# Shaping an antibody Fv against a DUF493 domain

This site poses a problem of mixed chemistry. Its strands expose hydrophobic side chains close to charged ones, and a neighbouring helix presents a largely polar face. A binder has to cover the greasy parts without stranding polar groups, which lose their water on burial and need new partners.

The target is a DUF493 domain-containing protein from unclassified Candidatus Omnitrophota, possibly just one domain of it. All structures and binding outcomes here are predictions, with no laboratory measurement behind them.

Target sequence: MSERLPSVPKLQFPIICHYRIIAVNRNEISVDIESVLKKFEVKTKLQDGNKSNKSNYLSFGVDINVKSKEEMCKVNSDLLNVEGVKMVL

Starting Fv: VH: QVQLLQSGAELVRPGASVTLSCKASGYTFTDAAIHWVKQTPVRGLDWIGAFLPLFDLQASNQKVKGRAILTADKSSSTAYMELRSLTSEDSAVYYCTRINLDGDERVWGTGTTVTVSS VL: DVLMTQTPLSLPVSLGGQASISCRSSQSLLHNKGNNLLEWYLQKPGQSPKLLIYKGSNRASGVPDRFSGSGSGTDFTLKISRVETEDLGVYYCFQLLHYPPTFGGGTKLEIK

Modelled complex:
């Protein structure tokens, strides 16, 4: 009797991805993020960031229709390249 | 000094769930993400996911999506990973590690050994 | 996933000698601001991993200057001069630029 290994799910593109972007609260941070987002098929407007009570960080949300695994990686890396962006989840 | 103290070894049966804890001290819990990493002799180190307490956000590796639930209790500065539907492939040492939002500091927990026996 | 390939898998050295460990990534780790988002870790027997090098070449706090990281893009090297017994263990490279983050397979450093 052979053991069945767990399968790794394959992503079927295009797929709408929900991104959360953690960035410092600085002037024009949302403008700079939106500038990067212009390269992609954004499905929702960039959600205004929640402030933390005790830190200088904002959280933004956006949905992007991602057309390939290569584009999925590029969204992440291009967002991380914005000065002040610390995490993309 | 920053410390991550992980819960003790777990012996569990296939199909069950386990919850691992990672208690943080020596920093403001919300200033950093807690990452979870699996280690086996065969595959080495595999990233499982991360939880950011500041905004209650999580991300996980697609390989474990749906089985790994990452949470935290801010009042006790403790991060948790629940791993469901265990198989023998989940037998491993699991680490939590703190990565601050500036990305230049790493502190690793002590590790928790999970053994899934048939 | 970005594949991180380490060579050699096992590296015996003499005390006081030099060790060199290679890590190659299947995609560039060069961030647009010129930083390579590549890290090196040492895991000593029975311990958790400890950060040695971040951003390709920066030594973490408390790491002796006999450890040096170099390389850019897809090819990275960790060099250890004047190897000591405390250096034995498994060395891992790691990237946190591309999702999901991935580790190299490890290089076991052994003292002859």
């Amino acid at each position: 009797m052979s053991e069945r290994l767990p399968s790794v799910p394959k992503l079927q593109f295009p797929i709408i991805c929900h991104y959360r972007i953690i960035a410092v609260n600085r002037n024009e941070i949302s403008v700079d993020i939106e500038s990067v987002l212009k390269k992609f098929e954004v499905k929702t407007k960039l959600q205004d960031g929640n402030k933390s009570n005790k830190s200088n960080y904002l959280s933004f949300g956006v949905d992007i229709n991602v057309k390939s695994k290569e584009e999925m990686c590029k969204v992440n890396s291009d967002l991380l390249n914005v000065e002040g962006v610390k995490m993309v989840l | 000094q920053v410390q991550l103290l992980q819960s003790g070894a777990e012996l569990v049966r296939p199909g069950a769930s386990v919850t691992l804890s990672c208690k943080a001290s020596g920093y403001t819990f919300t200033d950093a993400a807690i990452h979870w990493v699996k280690q086996t002799p065969v595959r080495g180190l595999d990233w499982i996911g991360a939880f950011l307490p500041l905004f209650d956000l999580q991300a996980s590796n697609q390989k474990v999506k749906g089985r790994a639930i990452l949470t935290a209790d801010k009042s006790s500065s403790t991060a948790y990973m629940e791993l469901r539907s265990l198989t023998s492939e989940d037998s491993a040492v699991y680490y939590c590690t703190r990565i601050n939002l500036d990305g230049d500091e790493r502190v690793w927990g002590t590790g928790t050994t999970v053994t899934v026996s048939s | 996933d970005v594949l991180m390939t380490q060579t050699p898998l096992s590296l015996p050295v003499s005390l006081g000698g030099q060790a060199s460990i290679s890590c190659r990534s299947s995609q560039s780790l060069l961030h647009n601001k010129g930083n390579n988002l590549l890290e090196w870790y040492l895991q000593k027997p029975g311990q958790s991993p400890k950060l040695l090098i971040y951003k390709g070449s920066n030594r973490a706090s408390g790491v002796p200057d006999r450890f040096s990281g170099s390389g850019s893009g897809t090819d990275f090297t960790l060099k250890i001069s004047r190897v000591e017994t405390e250096d034995l263990g498994v060395y891992y490279c790691f990237q946190l630029l591309h999702y999901p983050p991935t580790f190299g397979g490890g290089t076991k450093l052994e003292i002859k």

Binder residues are marked HC (heavy chain) or LC (light chain), and unmarked residues belong to the target. Numbering runs sequentially along each chain rather than following an antibody scheme. Each variant is built on and compared with the current lead, which begins as the starting Fv.

## 1. HC Leu57Trp

Tryptophan in place of HC Leu57 is predicted to be harmful. The CDR-H2 leucine lies against the strand residues Arg20 and Leu89, whereas the variant yields no reliable binding mode. The rigid indole may be too bulky here, though there are no trustworthy new contacts to check that against. Leucine stays.

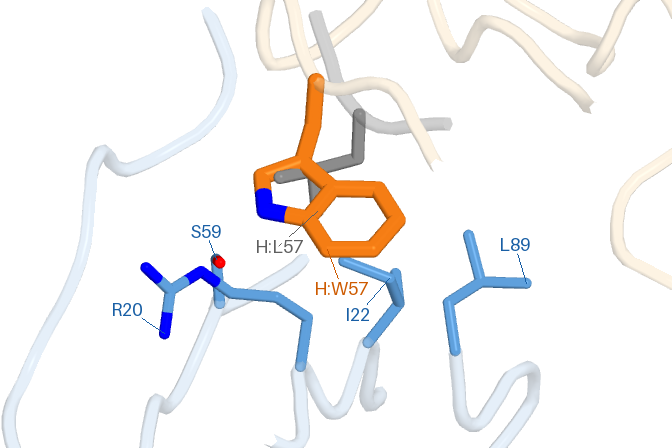
HC Leu57Trp near Arg20, Ile22 and Leu89, with the old side chain gray, the new one orange and target residues blue. The close-ups each come from a single predicted structure, whose polar contacts are dashed; a bond that most other predictions lack is treated as absent in the text.

## 2. HC Phe55Trp

This substitution is predicted to be harmless, with no clear gain. HC Phe55, also in CDR-H2, contacts Ile22, Asn50, Tyr57, Leu58 and Ser59, and tryptophan meets the same residues. The surface apparently accepts a larger aromatic face but offers it nothing extra, so the current lead keeps phenylalanine.

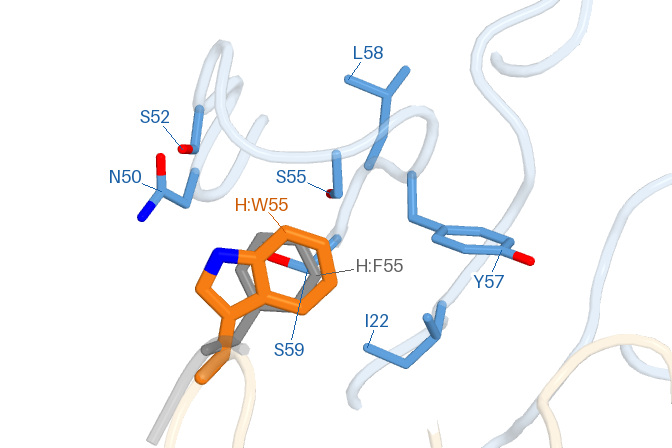
HC Phe55Trp with Ile22, Asn50, Tyr57, Leu58 and Ser59.

## 3. LC Lys33His

The LC Lys33His variant is predicted to bind about as well as the current lead. The CDR-L1 lysine forms a salt bridge with Glu83, while the shorter, mostly neutral histidine makes no lasting contact. The ion pair therefore seems to contribute little, as is common when water competes for both charges. The substitution is not kept.

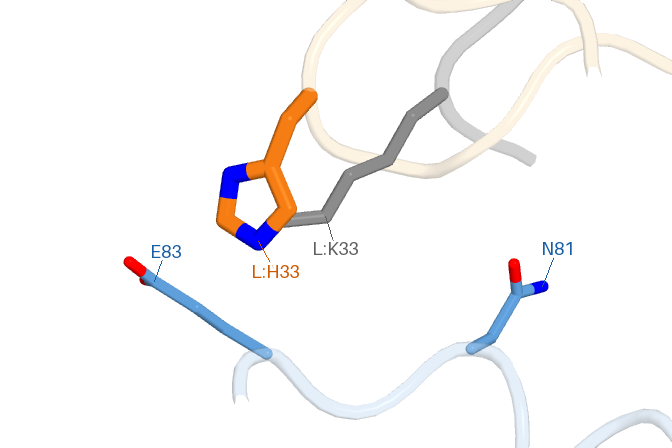
LC Lys33His beside Asn81 and Glu83.

## 4. HC Leu57Pro

With proline at HC position 57, the Fv is predicted to bind worse. Leucine's contacts with Arg20 and Leu89 give way to a complex that cannot be placed with confidence. Proline has less reach, restricts the backbone and lacks an amide hydrogen. Taken with the tryptophan result, this suggests a preference for a flexible, medium-sized side chain, and leucine remains.

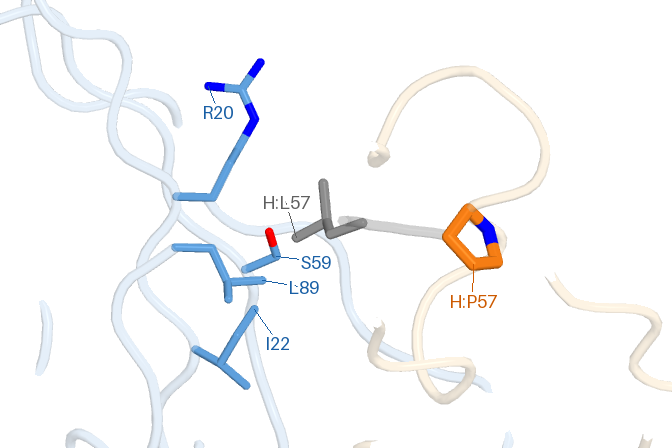
HC Leu57Pro laid onto the earlier design's pose, near Arg20, Ile22 and Leu89.

## 5. HC Leu101Gly

Replacing HC Leu101 with glycine is predicted to be harmful. This CDR-H3 leucine rests on Tyr57 and Met87, and without it no dependable pose emerges. Glycine probably leaves that hydrophobic surface uncovered and may also loosen the loop. The current lead is unchanged.

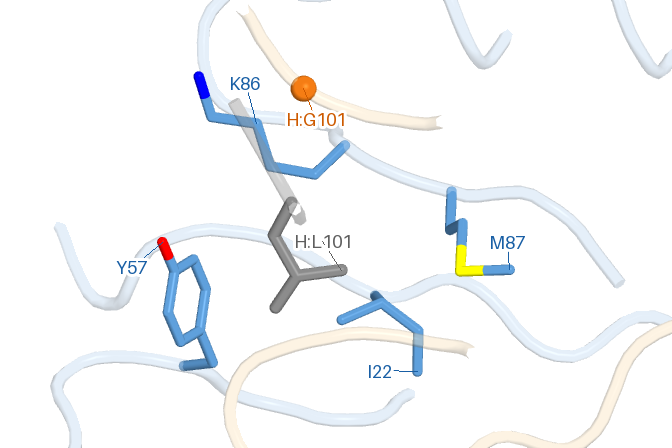
HC Leu101Gly laid onto the earlier design's pose, with Ile22, Tyr57, Lys86 and Met87.

## 6. HC Leu101Phe

Phenylalanine at the same position is predicted to be helpful. It keeps leucine's contacts with Tyr57 and Met87 and also reaches Ile22. Glycine, leucine and phenylalanine thus form a consistent series, in which covering more of this nonpolar patch appears to pay.

The pose shifts too. LC Tyr99 picks up Leu89 while HC Leu57 lets go of it, HC Ala33 leaves Met87, and HC Leu54 leaves Ser52. The benefit may therefore reflect reseating as well as the ring itself. This variant becomes the current lead.

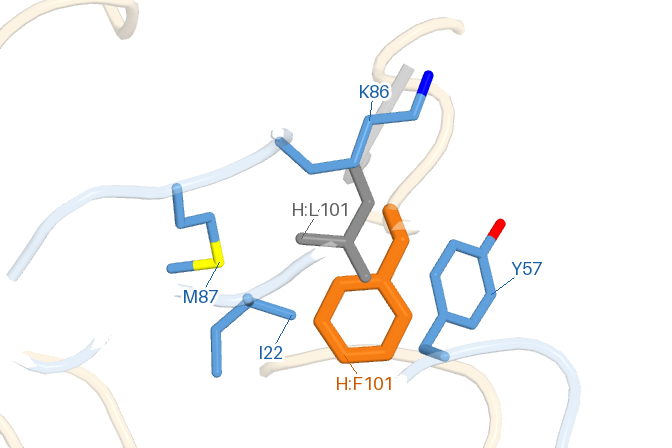
HC Leu101Phe among Ile22, Tyr57, Lys86 and Met87.

## 7. HC Asp102Trp

HC Asp102Trp is predicted to be very harmful. In the current lead, this CDR-H3 aspartate hydrogen-bonds to Tyr57 and forms a salt bridge with Lys86. The variant has no credible docked arrangement. Tryptophan both removes the charge and adds considerable bulk, and either could be responsible. Aspartate is retained.

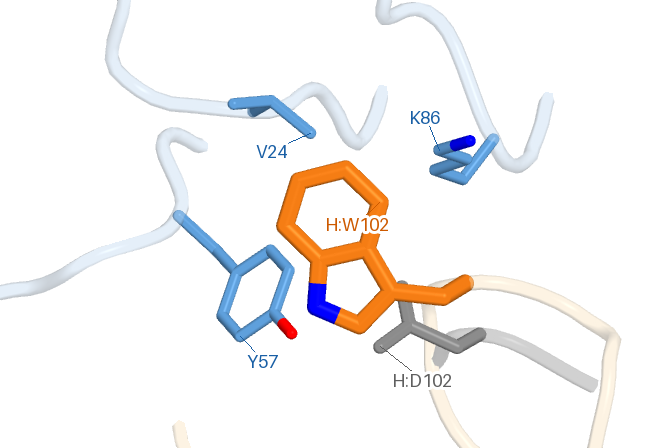
HC Asp102Trp near Val24, Tyr57 and Lys86.

## 8. HC Phe55Leu

The variant with leucine at HC position 55 is predicted to bind much worse. Phenylalanine now sits against Ile22, Tyr57, Leu58 and Ser59, and the replacement leaves the binding mode uncertain. Hydrophobicity alone seems insufficient, perhaps because a branched side chain cannot match a flat ring's coverage of the strands. It is set aside.

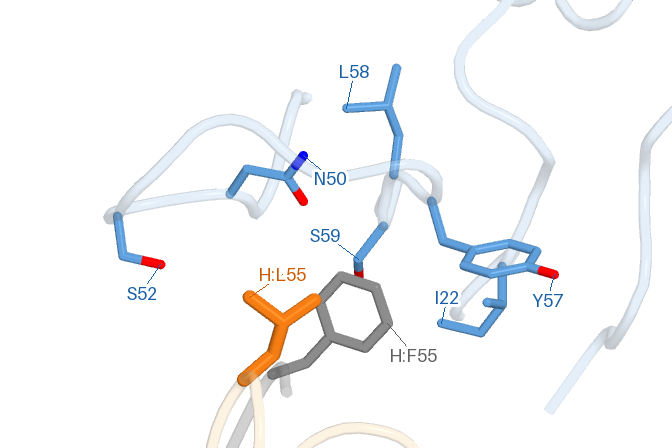
HC Phe55Leu laid onto the earlier design's pose, with Ile22, Tyr57, Leu58 and Ser59.

## 9. HC Phe55Tyr

Adding a hydroxyl through HC Phe55Tyr is predicted to be severely harmful. No convincing pose survives to replace phenylalanine's packing on Ile22 and the Tyr57 to Ser59 stretch. Since tryptophan is tolerated in the starting Fv, size alone is an unlikely cause. A polar group at the ring's tip may clash or be buried without a partner. Phenylalanine stays.

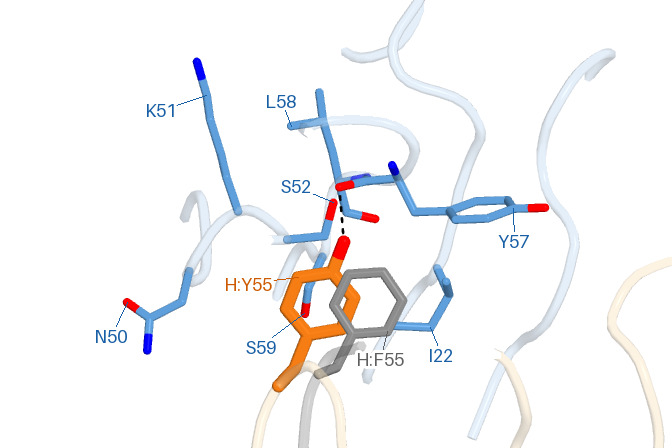
HC Phe55Tyr near Ile22, Asn50, Tyr57, Leu58 and Ser59.

## 10. HC Phe55His

With histidine here, the Fv is predicted to bind far worse. The same strand contacts are at stake, and again the complex is not reliably placed. Imidazole is flat, but smaller and more polar than a phenyl ring.

The substitutions at this position together suggest a need for a broad aromatic face with a nonpolar tip. One caveat is that tryptophan is assessed before HC Leu101Phe and the others after it. The current lead stands.

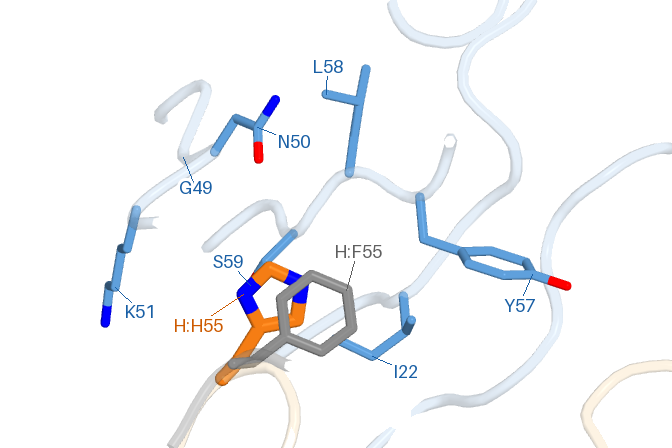
HC Phe55His near Ile22, Asn50, Tyr57, Leu58 and Ser59.

## 11. LC His98Gln

Glutamine in place of LC His98 is predicted to be helpful. The CDR-L3 histidine only grazes the helix at Ser77 and Leu80, while glutamine settles against Asn76 as the pose shifts. A flexible, neutral amide plausibly fits this polar surface more easily than a rigid ring, although the modelled contact is packing rather than a hydrogen bond. The substitution joins HC Leu101Phe in the current lead.

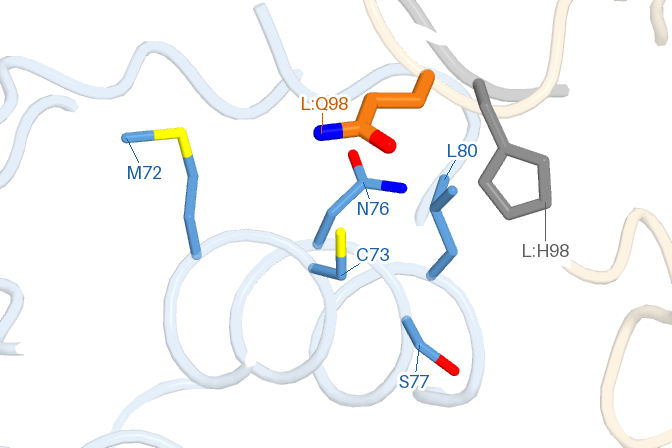
LC His98Gln beside Met72, Asn76, Ser77 and Leu80.

## 12. HC Leu52Tyr

The HC Leu52Tyr variant is predicted to bind worse. Leucine in this CDR-H2 position touches Ile22 and Met87. Tyrosine keeps both and adds Leu89, which HC Leu57 also regains. These contacts do not explain the loss, though crowding or a buried hydroxyl could. Touching more residues is no guarantee of a better design, and leucine is kept.

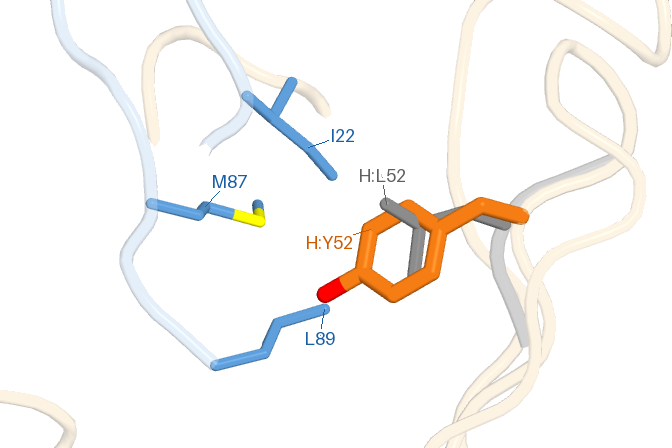
HC Leu52Tyr with Ile22, Met87 and Leu89.

## 13. HC Asp102Glu

Lengthening HC Asp102 to glutamate is predicted to be harmless. In the current lead, aspartate's only steady interaction is now the Lys86 salt bridge. Glutamate preserves it and adds a hydrogen bond to Tyr57, without a clear net benefit. Set beside tryptophan, this suggests that a modestly sized acid matters more than its exact length. Aspartate carries forward.

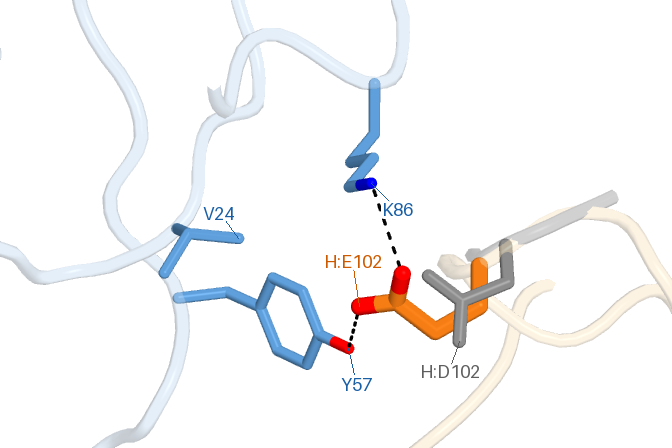
HC Asp102Glu near Val24, Tyr57 and Lys86.

## 14. LC His31Ile

With isoleucine replacing LC His31, the Fv is predicted to bind better. The CDR-L1 histidine leans on Leu80 and hydrogen-bonds to its backbone. Isoleucine gives up that bond and lies across Ser77, Leu80 and Asn81. Nonpolar packing around the helix's leucine is likely worth more than the lost bond.

The pose also moves. HC Phe51 and HC Asp56 gain contact with Ser2, and HC Asp56 forms a backbone-to-backbone hydrogen bond with Glu3. Meanwhile HC Ala59 loses Leu89 and LC Tyr99 loses Met87. Some of the benefit may thus arise at the target's N-terminus, away from the substitution. This variant becomes the current lead.

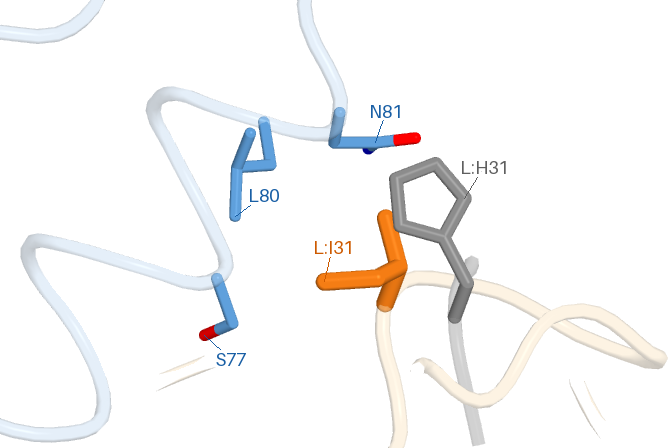
LC His31Ile against Ser77, Leu80 and Asn81.

## 15. LC Leu30Glu

LC Leu30Glu is predicted to be harmless, leaving binding about the same. Both side chains merely brush Ser77, although neighbouring LC Ile31 loses its contact with Asn81. This CDR-L1 position seems too peripheral for the added charge to matter much. The substitution is not adopted.

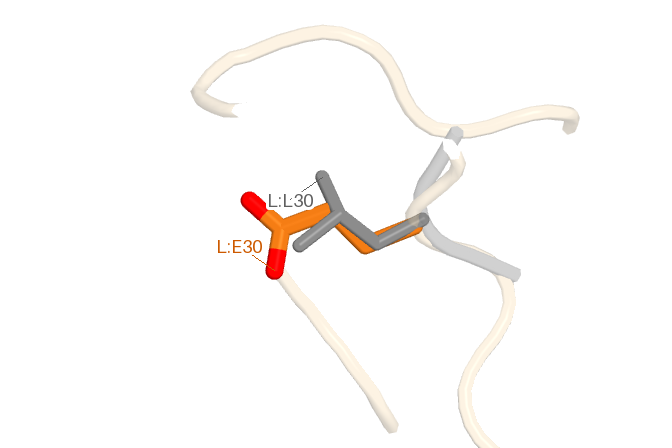
LC Leu30Glu, with no target residue close enough to be drawn.

## What this target wants from a binder

The best design overall is variant 14, carrying HC Leu101Phe, LC His98Gln and LC His31Ile. It is predicted to bind far better than the starting Fv, and its interface is modelled with confidence.

Final Fv: VH: QVQLLQSGAELVRPGASVTLSCKASGYTFTDAAIHWVKQTPVRGLDWIGAFLPLFDLQASNQKVKGRAILTADKSSSTAYMELRSLTSEDSAVYYCTRINFDGDERVWGTGTTVTVSS VL: DVLMTQTPLSLPVSLGGQASISCRSSQSLLINKGNNLLEWYLQKPGQSPKLLIYKGSNRASGVPDRFSGSGSGTDFTLKISRVETEDLGVYYCFQLLQYPPTFGGGTKLEIK

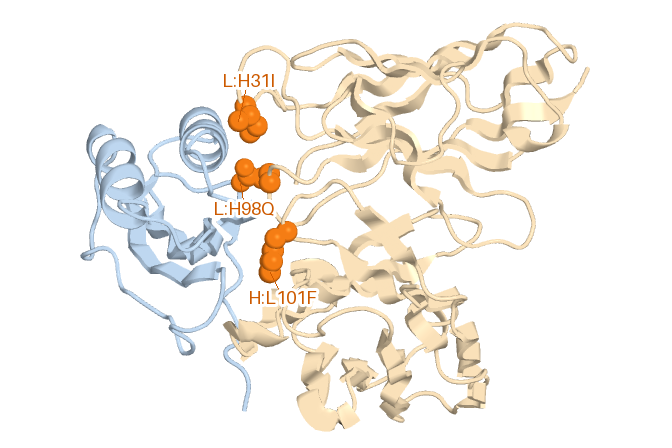
The whole final complex, with the target pale blue, the binder pale orange and side chains that differ from the start as orange spheres.

On the strands, the predictions favor well-fitted nonpolar side chains. HC Phe55 covers Ile22 and Tyr57 through Ser59, while HC Phe101 spans Ile22, Tyr57, Lys86 and Met87. Leucine is preferred over the alternatives tried at HC positions 52 and 57, and an acid at HC position 102 pairs with Lys86.

On the helix, they favor isoleucine at LC position 31, over Leu80, and glutamine at LC position 98. In the final model that glutamine contacts Met72, while LC Leu97 and LC Asn32 hydrogen-bond to Asn76 and Asn81, respectively. The target's N-terminal loop also runs along CDR-H2, making backbone hydrogen bonds with HC Asp56 and HC Gln58, though no variant tests those positions. LC positions 30 and 33 appear more permissive.

The predictions argue against leucine, tyrosine or histidine at HC position 55, tyrosine at HC 52, tryptophan or proline at HC 57, glycine at HC 101, and tryptophan in place of the acid at HC 102.